# Mutating a minibinder against a MerR-type helix-turn-helix protein

The starting design was a 71-residue helical minibinder, set against an HTH merR-type domain-containing protein from Actinomycetes. All structures and outcomes described here were predicted by computer, and none was tested in the laboratory.

Target sequence: MTDDSLPRSARGVYGISVTSELSGIAPQTLRLYERRGLLRPSRTHGGVRRYSDDDLRRLKRISELVSQGVNLAGIARILDLENRNTQLESDHTQLQSEYAKLKAGRKRASRTTAGQKGRSSGHGGRREDPASRRGT

Starting design: SPITLLEFLLAVARKVRQLQDLPDEPNDEEDEKNPAVVKALEEGHNFYVSLIAAGKDLNAGAEIFLERLAQ

The predicted pose of the binder on its target:
Amino acid sequence: MTDDSLPRSARGVYGISVTSELSGIAPQTLRLYERRGLLRPSRTHGGVRRYSDDDLRRLKRISELVSQGVNLAGIARILDLENRNTQLESDHTQLQSEYAKLKAGRKRASRTTAGQKGRSSGHGGRREDPASRRGT
Amino acid sequence: SPITLLEFLLAVARKVRQLQDLPDEPNDEEDEKNPAVVKALEEGHNFYVSLIAAGKDLNAGAEIFLERLAQ
């Protein structure tokens, strides 16, 4: 009865007691973190909390920040900024990929034109010279 | 050894229940619905991390916080 529309790491698997044991965080503290919006565990149809592997990673991050003396408000801000930074990095990677595809398309078009002229040159497949500069 | 956040927050909840003349035995579901417990846990959490940030004694700080709950 797993939700196949979610990646495995986001699927709610663990009950609160198991999550408490795995994280070292008391059940009432897990509820506090949920109330403060630091976690959003899934719920069964009966309302029972289920935590994912992503939730466990988030709890580990919260514990690290606690050990550095960061209060709950500071933790919330840091987690939000980290999420936003991850999204910006993903967006940047996607734009770089799209730009590379546009450059490759223009380079192939230029190379096709140059290849027609380059056939009349009669050189072998290896070139030391930059005559194929526009075709690389 | 220094009191952990887990041990401290369990002690905070127990202290609030004692002040309300409730059973000593923990009941996580009842504690979640108890506004005094919820408030004390949030305040305790922030207090505990403030001790870490200041490099203060965790055991001594925990005792001070628990004493202030009784006031």
């Amino acid at each position: 009865m797993t939700d196949d529309s979610l990646p495995r790491s986001a699927r709610g698997v663990y009950g609160i007691s198991v999550t408490s044991e795995l994280s070292g965080i008391a059940p009432q503290t897990l509820r506090l973190y949920e109330r403060r919006g630091l976690l959003r565990p899934s719920r069964t149809h009966g309302g029972v909390r289920r935590y994912s592997d992503d939730d466990l990673r988030r709890l580990k991050r919260i514990s690290e920040l606690v050990s550095q003396g960061v209060n709950l408000a500071g933790i919330a801000r840091i987690l939000d900024l980290e999420n936003r930074n991850t999204q910006l990095e993903s967006d940047h990677t996607q734009l770089q990929s799209e730009y590379a595809k546009l450059k490759a398309g223009r380079k192939r078009a230029s190379r096709t034109t140059a290849g027609q002229k380059g056939r009349s040159s009669g050189h072998g497949g290896r070139r030391e010279d930059p005559a194929s500069r526009r075709g690389t | 050894s220094p009191i952990t956040l887990l041990e401290f927050l369990l002690a905070v909840a127990r202290k609030v229940r004692q002040l309300q003349d409730l059973p000593d035995e923990p009941n996580d579901e009842e504690d979640e619905k108890n506004p005094a417990v919820v408030k004390a846990l949030e305040e305790g959490h922030n207090f505990y991390v403030s001790l870490i940030a200041a490099g203060k004694d965790l055991n001594a700080g925990a005792e001070i916080f628990l004493e202030r709950l009784a006031q």

The binder's third helix made up most of the interface. Its V38, L41 and E42 lay against target residues Q28, L32, R35 and R36, with a salt bridge from E42 to R36. Further along, binder H45 hydrogen-bonded to target Y33, and binder N46 to the backbone of target L72, while V49 and I52 covered the target's stretch from V66 to N71. From the first helix, L5, L6 and L9 rested on target V66, A26 and T29, respectively. From the second, D28 leaned on target P27, and E32 paired with target R31 and R49.

Each mutant was built on and compared with the working design, meaning the best design up to that point.

1. The double mutant V38T and I52K came out far behind the starting design in the prediction. Binder V38 had rested against target R35, and I52 against target S67 and G69, but the mutant could not be placed on the target with confidence. Both mutations put a polar or charged group where hydrocarbon had been, which may have spoiled the packing. Their separate effects could not be told apart, and neither was kept.

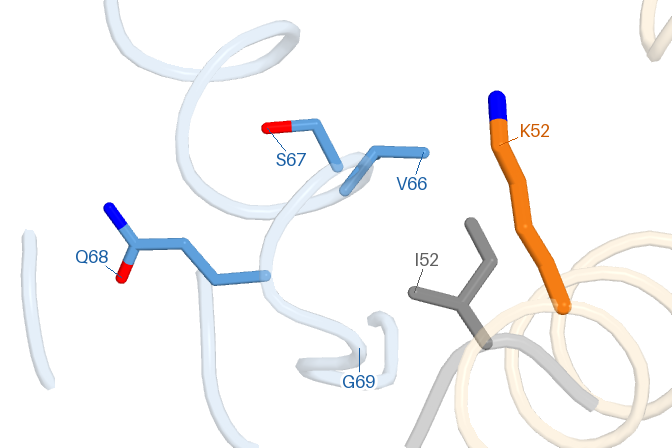
The binder mutation I52K beside target V66, S67, Q68 and G69, with the old side chain in gray, the new one in orange and the target's residues in blue. These views use one predicted model apiece and draw its polar contacts as dashes; the discussion ignores those that don't recur across predictions.

2. D28L was far inferior by the score and was dropped. The binder's aspartate had lain against target P27, and with leucine the complex had no reliable arrangement from which to read contacts. One possibility is that this spot, near the target's polar Q28 and charged R31, was a poor home for a purely hydrophobic side chain.

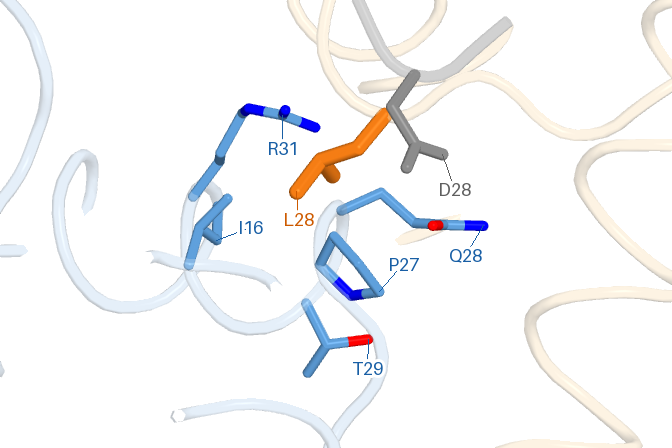
D28L, laid onto the earlier design's pose, with target I16, P27, Q28, T29 and R31.

3. With H45F, the prediction fell far behind, and the starting design stayed in place. Binder H45 had nestled against target Y33 and L72 while hydrogen-bonding to the tyrosine. Phenylalanine retains a flat ring but is larger and has no nitrogen to make that bond. The mutant's position on the target was uncertain, so either the missing polar atoms or the extra bulk could have been responsible.

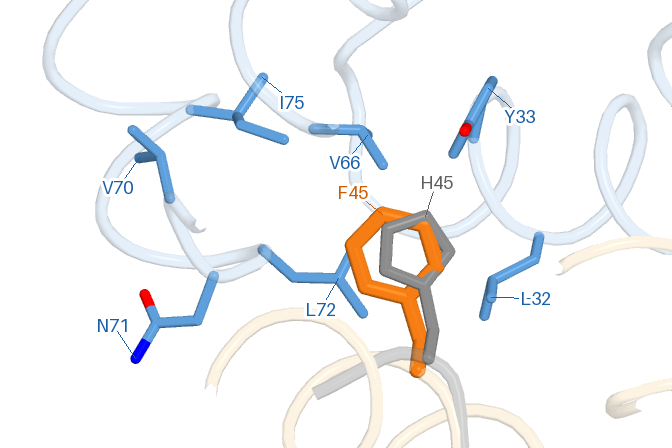
H45F among target residues including L32, Y33, V66 and L72.

4. L10A came out ahead and became the working design. Binder L10 had only grazed target A26 and Q28, and the alanine had no lasting contact with the target. Elsewhere, binder D28 gained packing and a salt bridge with target R31, while binder L6 eased away from target A26. Trimming a large side chain that did little at the interface may have let the binder settle differently, so that the benefit appeared at another position.

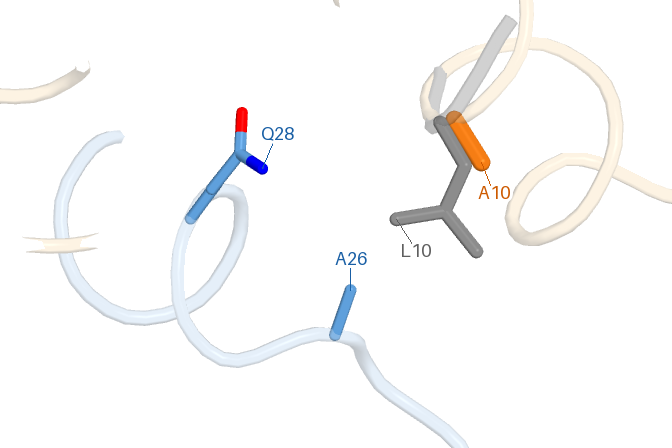
L10A near target A26 and Q28.

5. V49T proved superior by the score and was carried forward with L10A. The binder's valine had touched target V66, G69, V70 and N71, and threonine kept all of these but N71. Threonine has nearly the same branched shape, with a hydroxyl in place of one methyl group. That may suit a target loop where polar backbone sits beside nonpolar side chains, although no new hydrogen bond appeared to explain the gain.

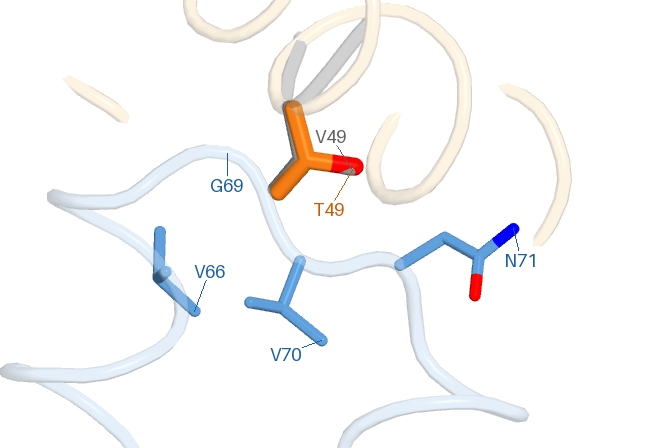
V49T with target V66, G69, V70 and N71.

6. Together, L6D and N46D put the mutant far ahead in the prediction, and both joined the working design. Binder L6 had been only brushing target G24 and A26, whereas D6 sat against A26 and hydrogen-bonded to its backbone and to target T29. Binder L9 also traded its packing on T29 for a backbone hydrogen bond to target Q28. At binder position 46, aspartate did what asparagine had done, lying against target N71 and L72 and bonding to the L72 backbone. Both aspartates sat near the start of a target helix, where free backbone NH groups often welcome a negative charge. The visible changes clustered around D6, but neither mutation was made alone, so the gain belonged to the pair.

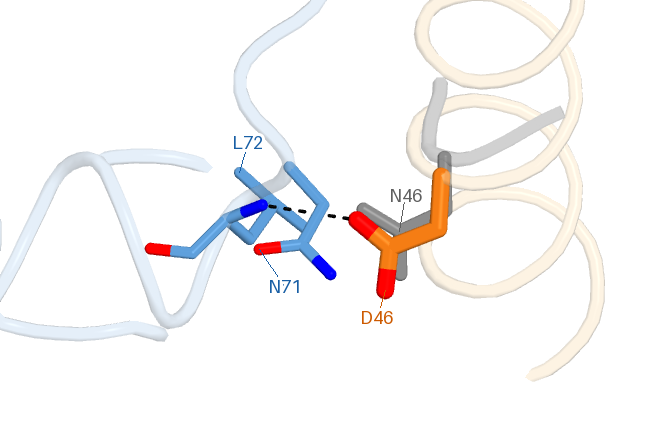
N46D beside target N71 and L72.

7. D28E finished about level with the working design and was not adopted. Like the aspartate before it, the binder's glutamate lay along target R31 and formed a salt bridge with it. Arginine is long and flexible, and it could presumably accommodate a partner one methylene longer.

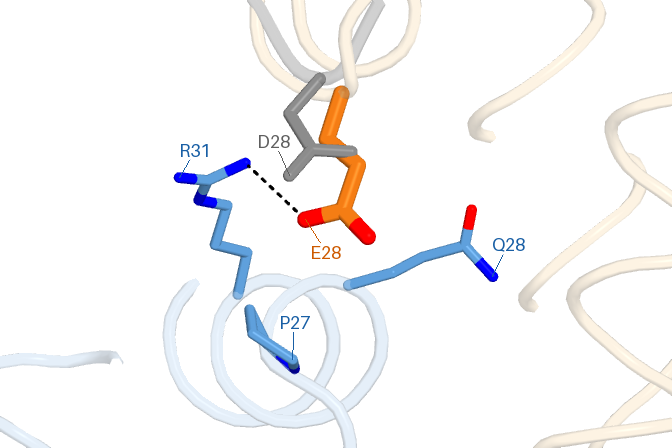
D28E with target P27, Q28 and R31.

8. The score was essentially unchanged by D28Q, so the aspartate remained. The binder's new glutamine lost the salt bridge and made only glancing contact with target P27, Q28 and R31. That salt bridge therefore seemed dispensable in this design. Aspartate, glutamate and glutamine all served where leucine had not, suggesting that polarity mattered more than charge, though leucine had been tried in an earlier background.

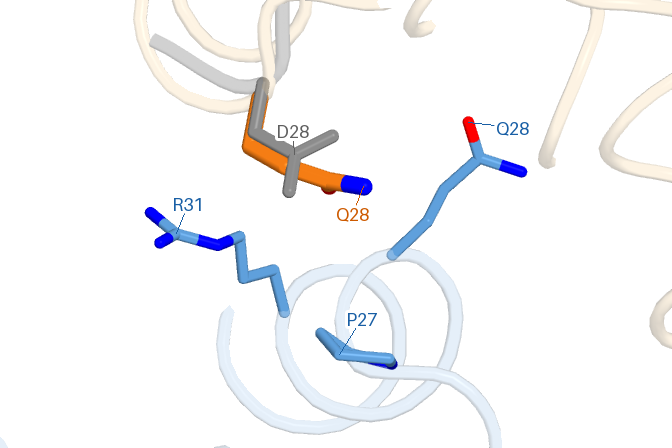
The binder mutation D28Q next to the target's P27, Q28 and R31.

9. Combining D28Q with T49H gave a mutant far inferior by the score, and it was set aside. This time the binder's glutamine touched and hydrogen-bonded to target R31. Binder H49 reached only target V66, giving up the threonine's contacts with G69 and V70. The hydrogen bonds from binder D6 and L9 disappeared too, although binder E32 gained a backbone hydrogen bond to target R35 and binder E42 met target L72. Because D28Q alone had been neutral, T49H was the likely cause. Its ring was probably too large for a site that had accepted valine and threonine, and may have shifted the whole binder.

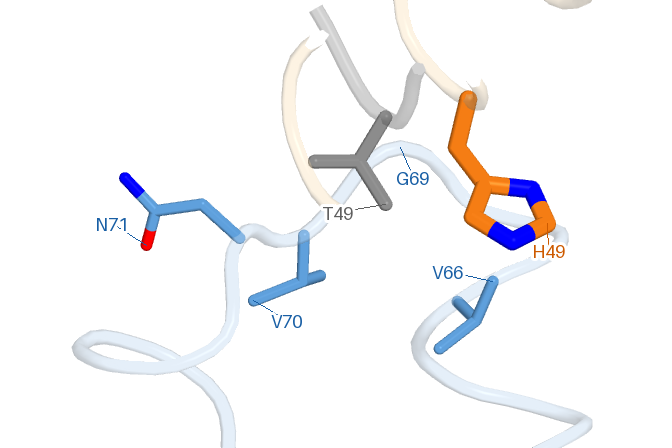
T49H alongside target V66, G69, V70 and N71.

10. L5F landed far behind in the prediction and was discarded. Binder L5 had been making only light contact with target Y33 and V66. Phenylalanine pressed more fully on V66, but the neighboring binder D6 lost its packing on target A26 and its hydrogen bonds to A26 and T29. The larger ring may have propped the first helix away from the target, gaining a nonpolar contact at the expense of well-aligned polar ones.

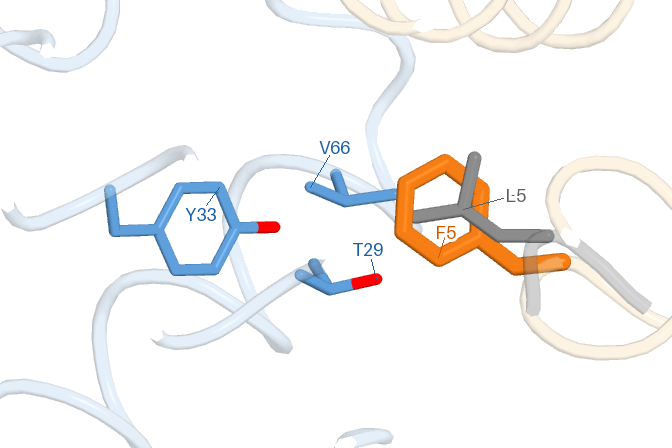
L5F with target T29, Y33 and V66.

11. The paired mutations D31E and E32D made no clear difference to the score and were not retained. Binder D31 had scarcely reached target Q28, while the longer E31 formed salt bridges with target R43 and R49 but also approached the like charge of target E34. At binder position 32, the shorter acid kept target R31 as a partner and exchanged R49 for R35. Binder D6 additionally touched target I25, and binder D28 gained a backbone hydrogen bond to target R31. This arginine-rich surface seemed to offer several comparable pairings, with repulsion perhaps offsetting the added attraction.

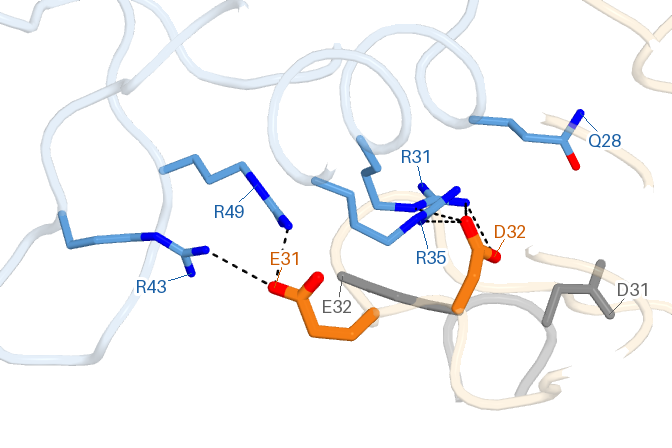
The binder mutations D31E and E32D with target Q28, R31, R35, R43 and R49.

12. E42D roughly tied with the working design, which kept its glutamate. The shorter binder side chain no longer lay against target L32 and R36, yet it preserved the salt bridges to R35 and R36. The charge thus appeared to matter more here than the packing supplied by an extra methylene.

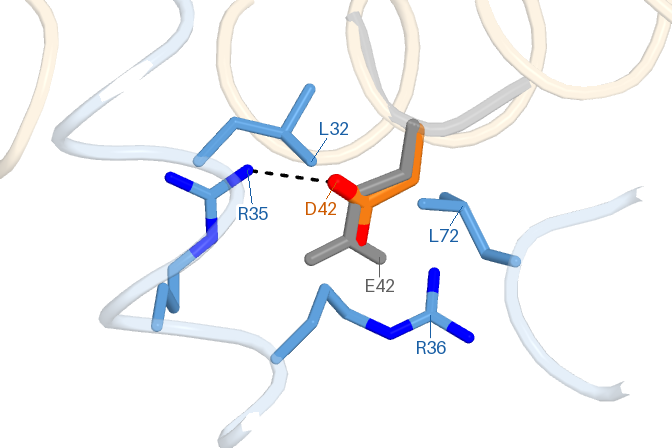
E42D amid target L32, R35, R36 and L72.

13. A mutant carrying L5I and I52L came out neither ahead nor behind, and neither mutation was carried on. Binder I5 only skimmed target V66, much as leucine had. Binder L52 held the contact with target S67 but lost that with G69, and binder H45 picked up target V66. Both swaps preserved size and hydrophobicity, which probably explained why the pair was tolerated.

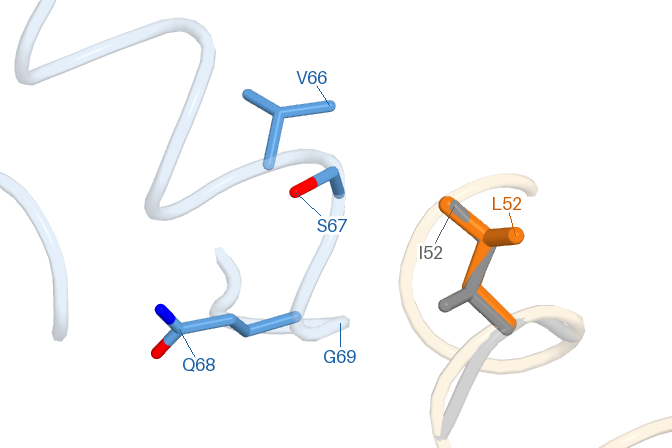
I52L beside target V66, S67, Q68 and G69.

14. K56R left the prediction about where it was, and the lysine stayed. Neither side chain at this binder loop position made a persistent contact with the target. Exchanging one positive residue for another away from the interface presumably changed little that the target could sense.

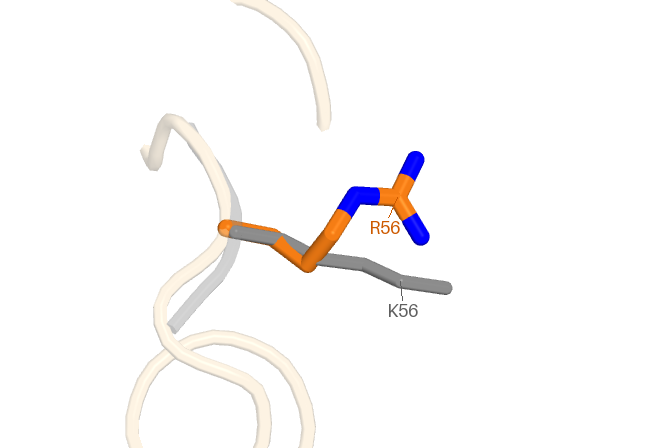
K56R, with no target residue near enough to be drawn.

15. By the score, A53S was on a par with the working design, and it was not taken up. Alanine and serine both rested on target G69 from the far end of the binder's third helix. There seemed to be room for the hydroxyl, but it found no hydrogen-bonding partner on the target.

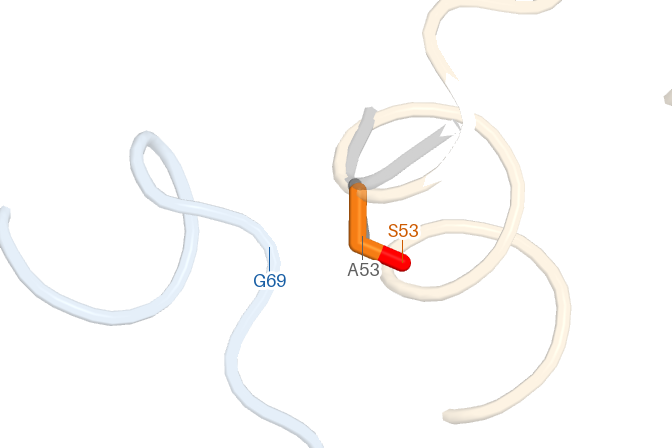
A53S next to target G69.

16. D6M came out far behind, leaving the working design unaltered. Methionine spread over target G24, I25 and A26 but could not reproduce the aspartate's hydrogen bonds to the A26 backbone and T29. Farther away, binder L41 lost target Q28, and binder E42 lost both its packing and its salt bridge with target R36. This single mutation suggested that the polar bonds of D6 helped to position the whole binder, a job that nonpolar contact did not replace.

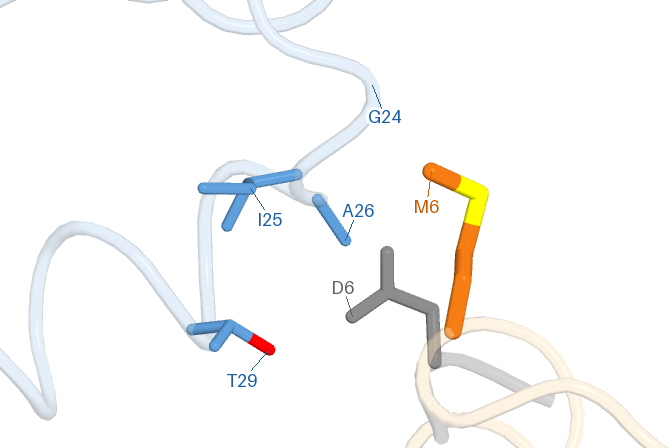
D6M with target G24, I25, A26 and T29.

The best design overall was mutant 6, which carried L6D, L10A, N46D and V49T. It was far superior to the starting design by the score, and its interface was predicted with confidence.

Final design: SPITLDEFLAAVARKVRQLQDLPDEPNDEEDEKNPAVVKALEEGHDFYTSLIAAGKDLNAGAEIFLERLAQ

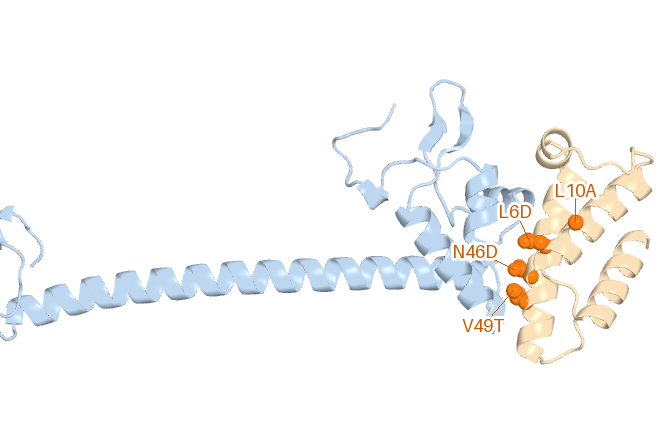
The whole final complex, with the target in pale blue, the binder in pale orange and the side chains that differ from the start as orange spheres.

Taken together, the predictions favored a binder that laid its third helix across the target and secured it with well-placed polar groups. Aspartate at binder position 6 engaged the target's A26 backbone and T29, histidine at 45 bonded to target Y33, and aspartate at 46 met the backbone of target L72, as asparagine also had. Small side chains were preferred at binder positions 10 and 49, namely alanine at the edge of the interface and threonine against the target's loop. Binder V38, L41 and I52 supplied nonpolar packing, and either alanine or serine fitted at 53. Facing the target's arginines, acids at binder positions 32 and 42 served with some freedom of length, while position 28 accepted an acid or a neutral amide.

The predictions disfavored hydrophobic replacements for the polar residues at binder positions 6, 28 and 45, bulky rings at 5 and probably at 49, and the combination of V38T with I52K. Against this target, they favored preserving the hydrogen bonds and leaving room for them to form over adding contact with a larger side chain.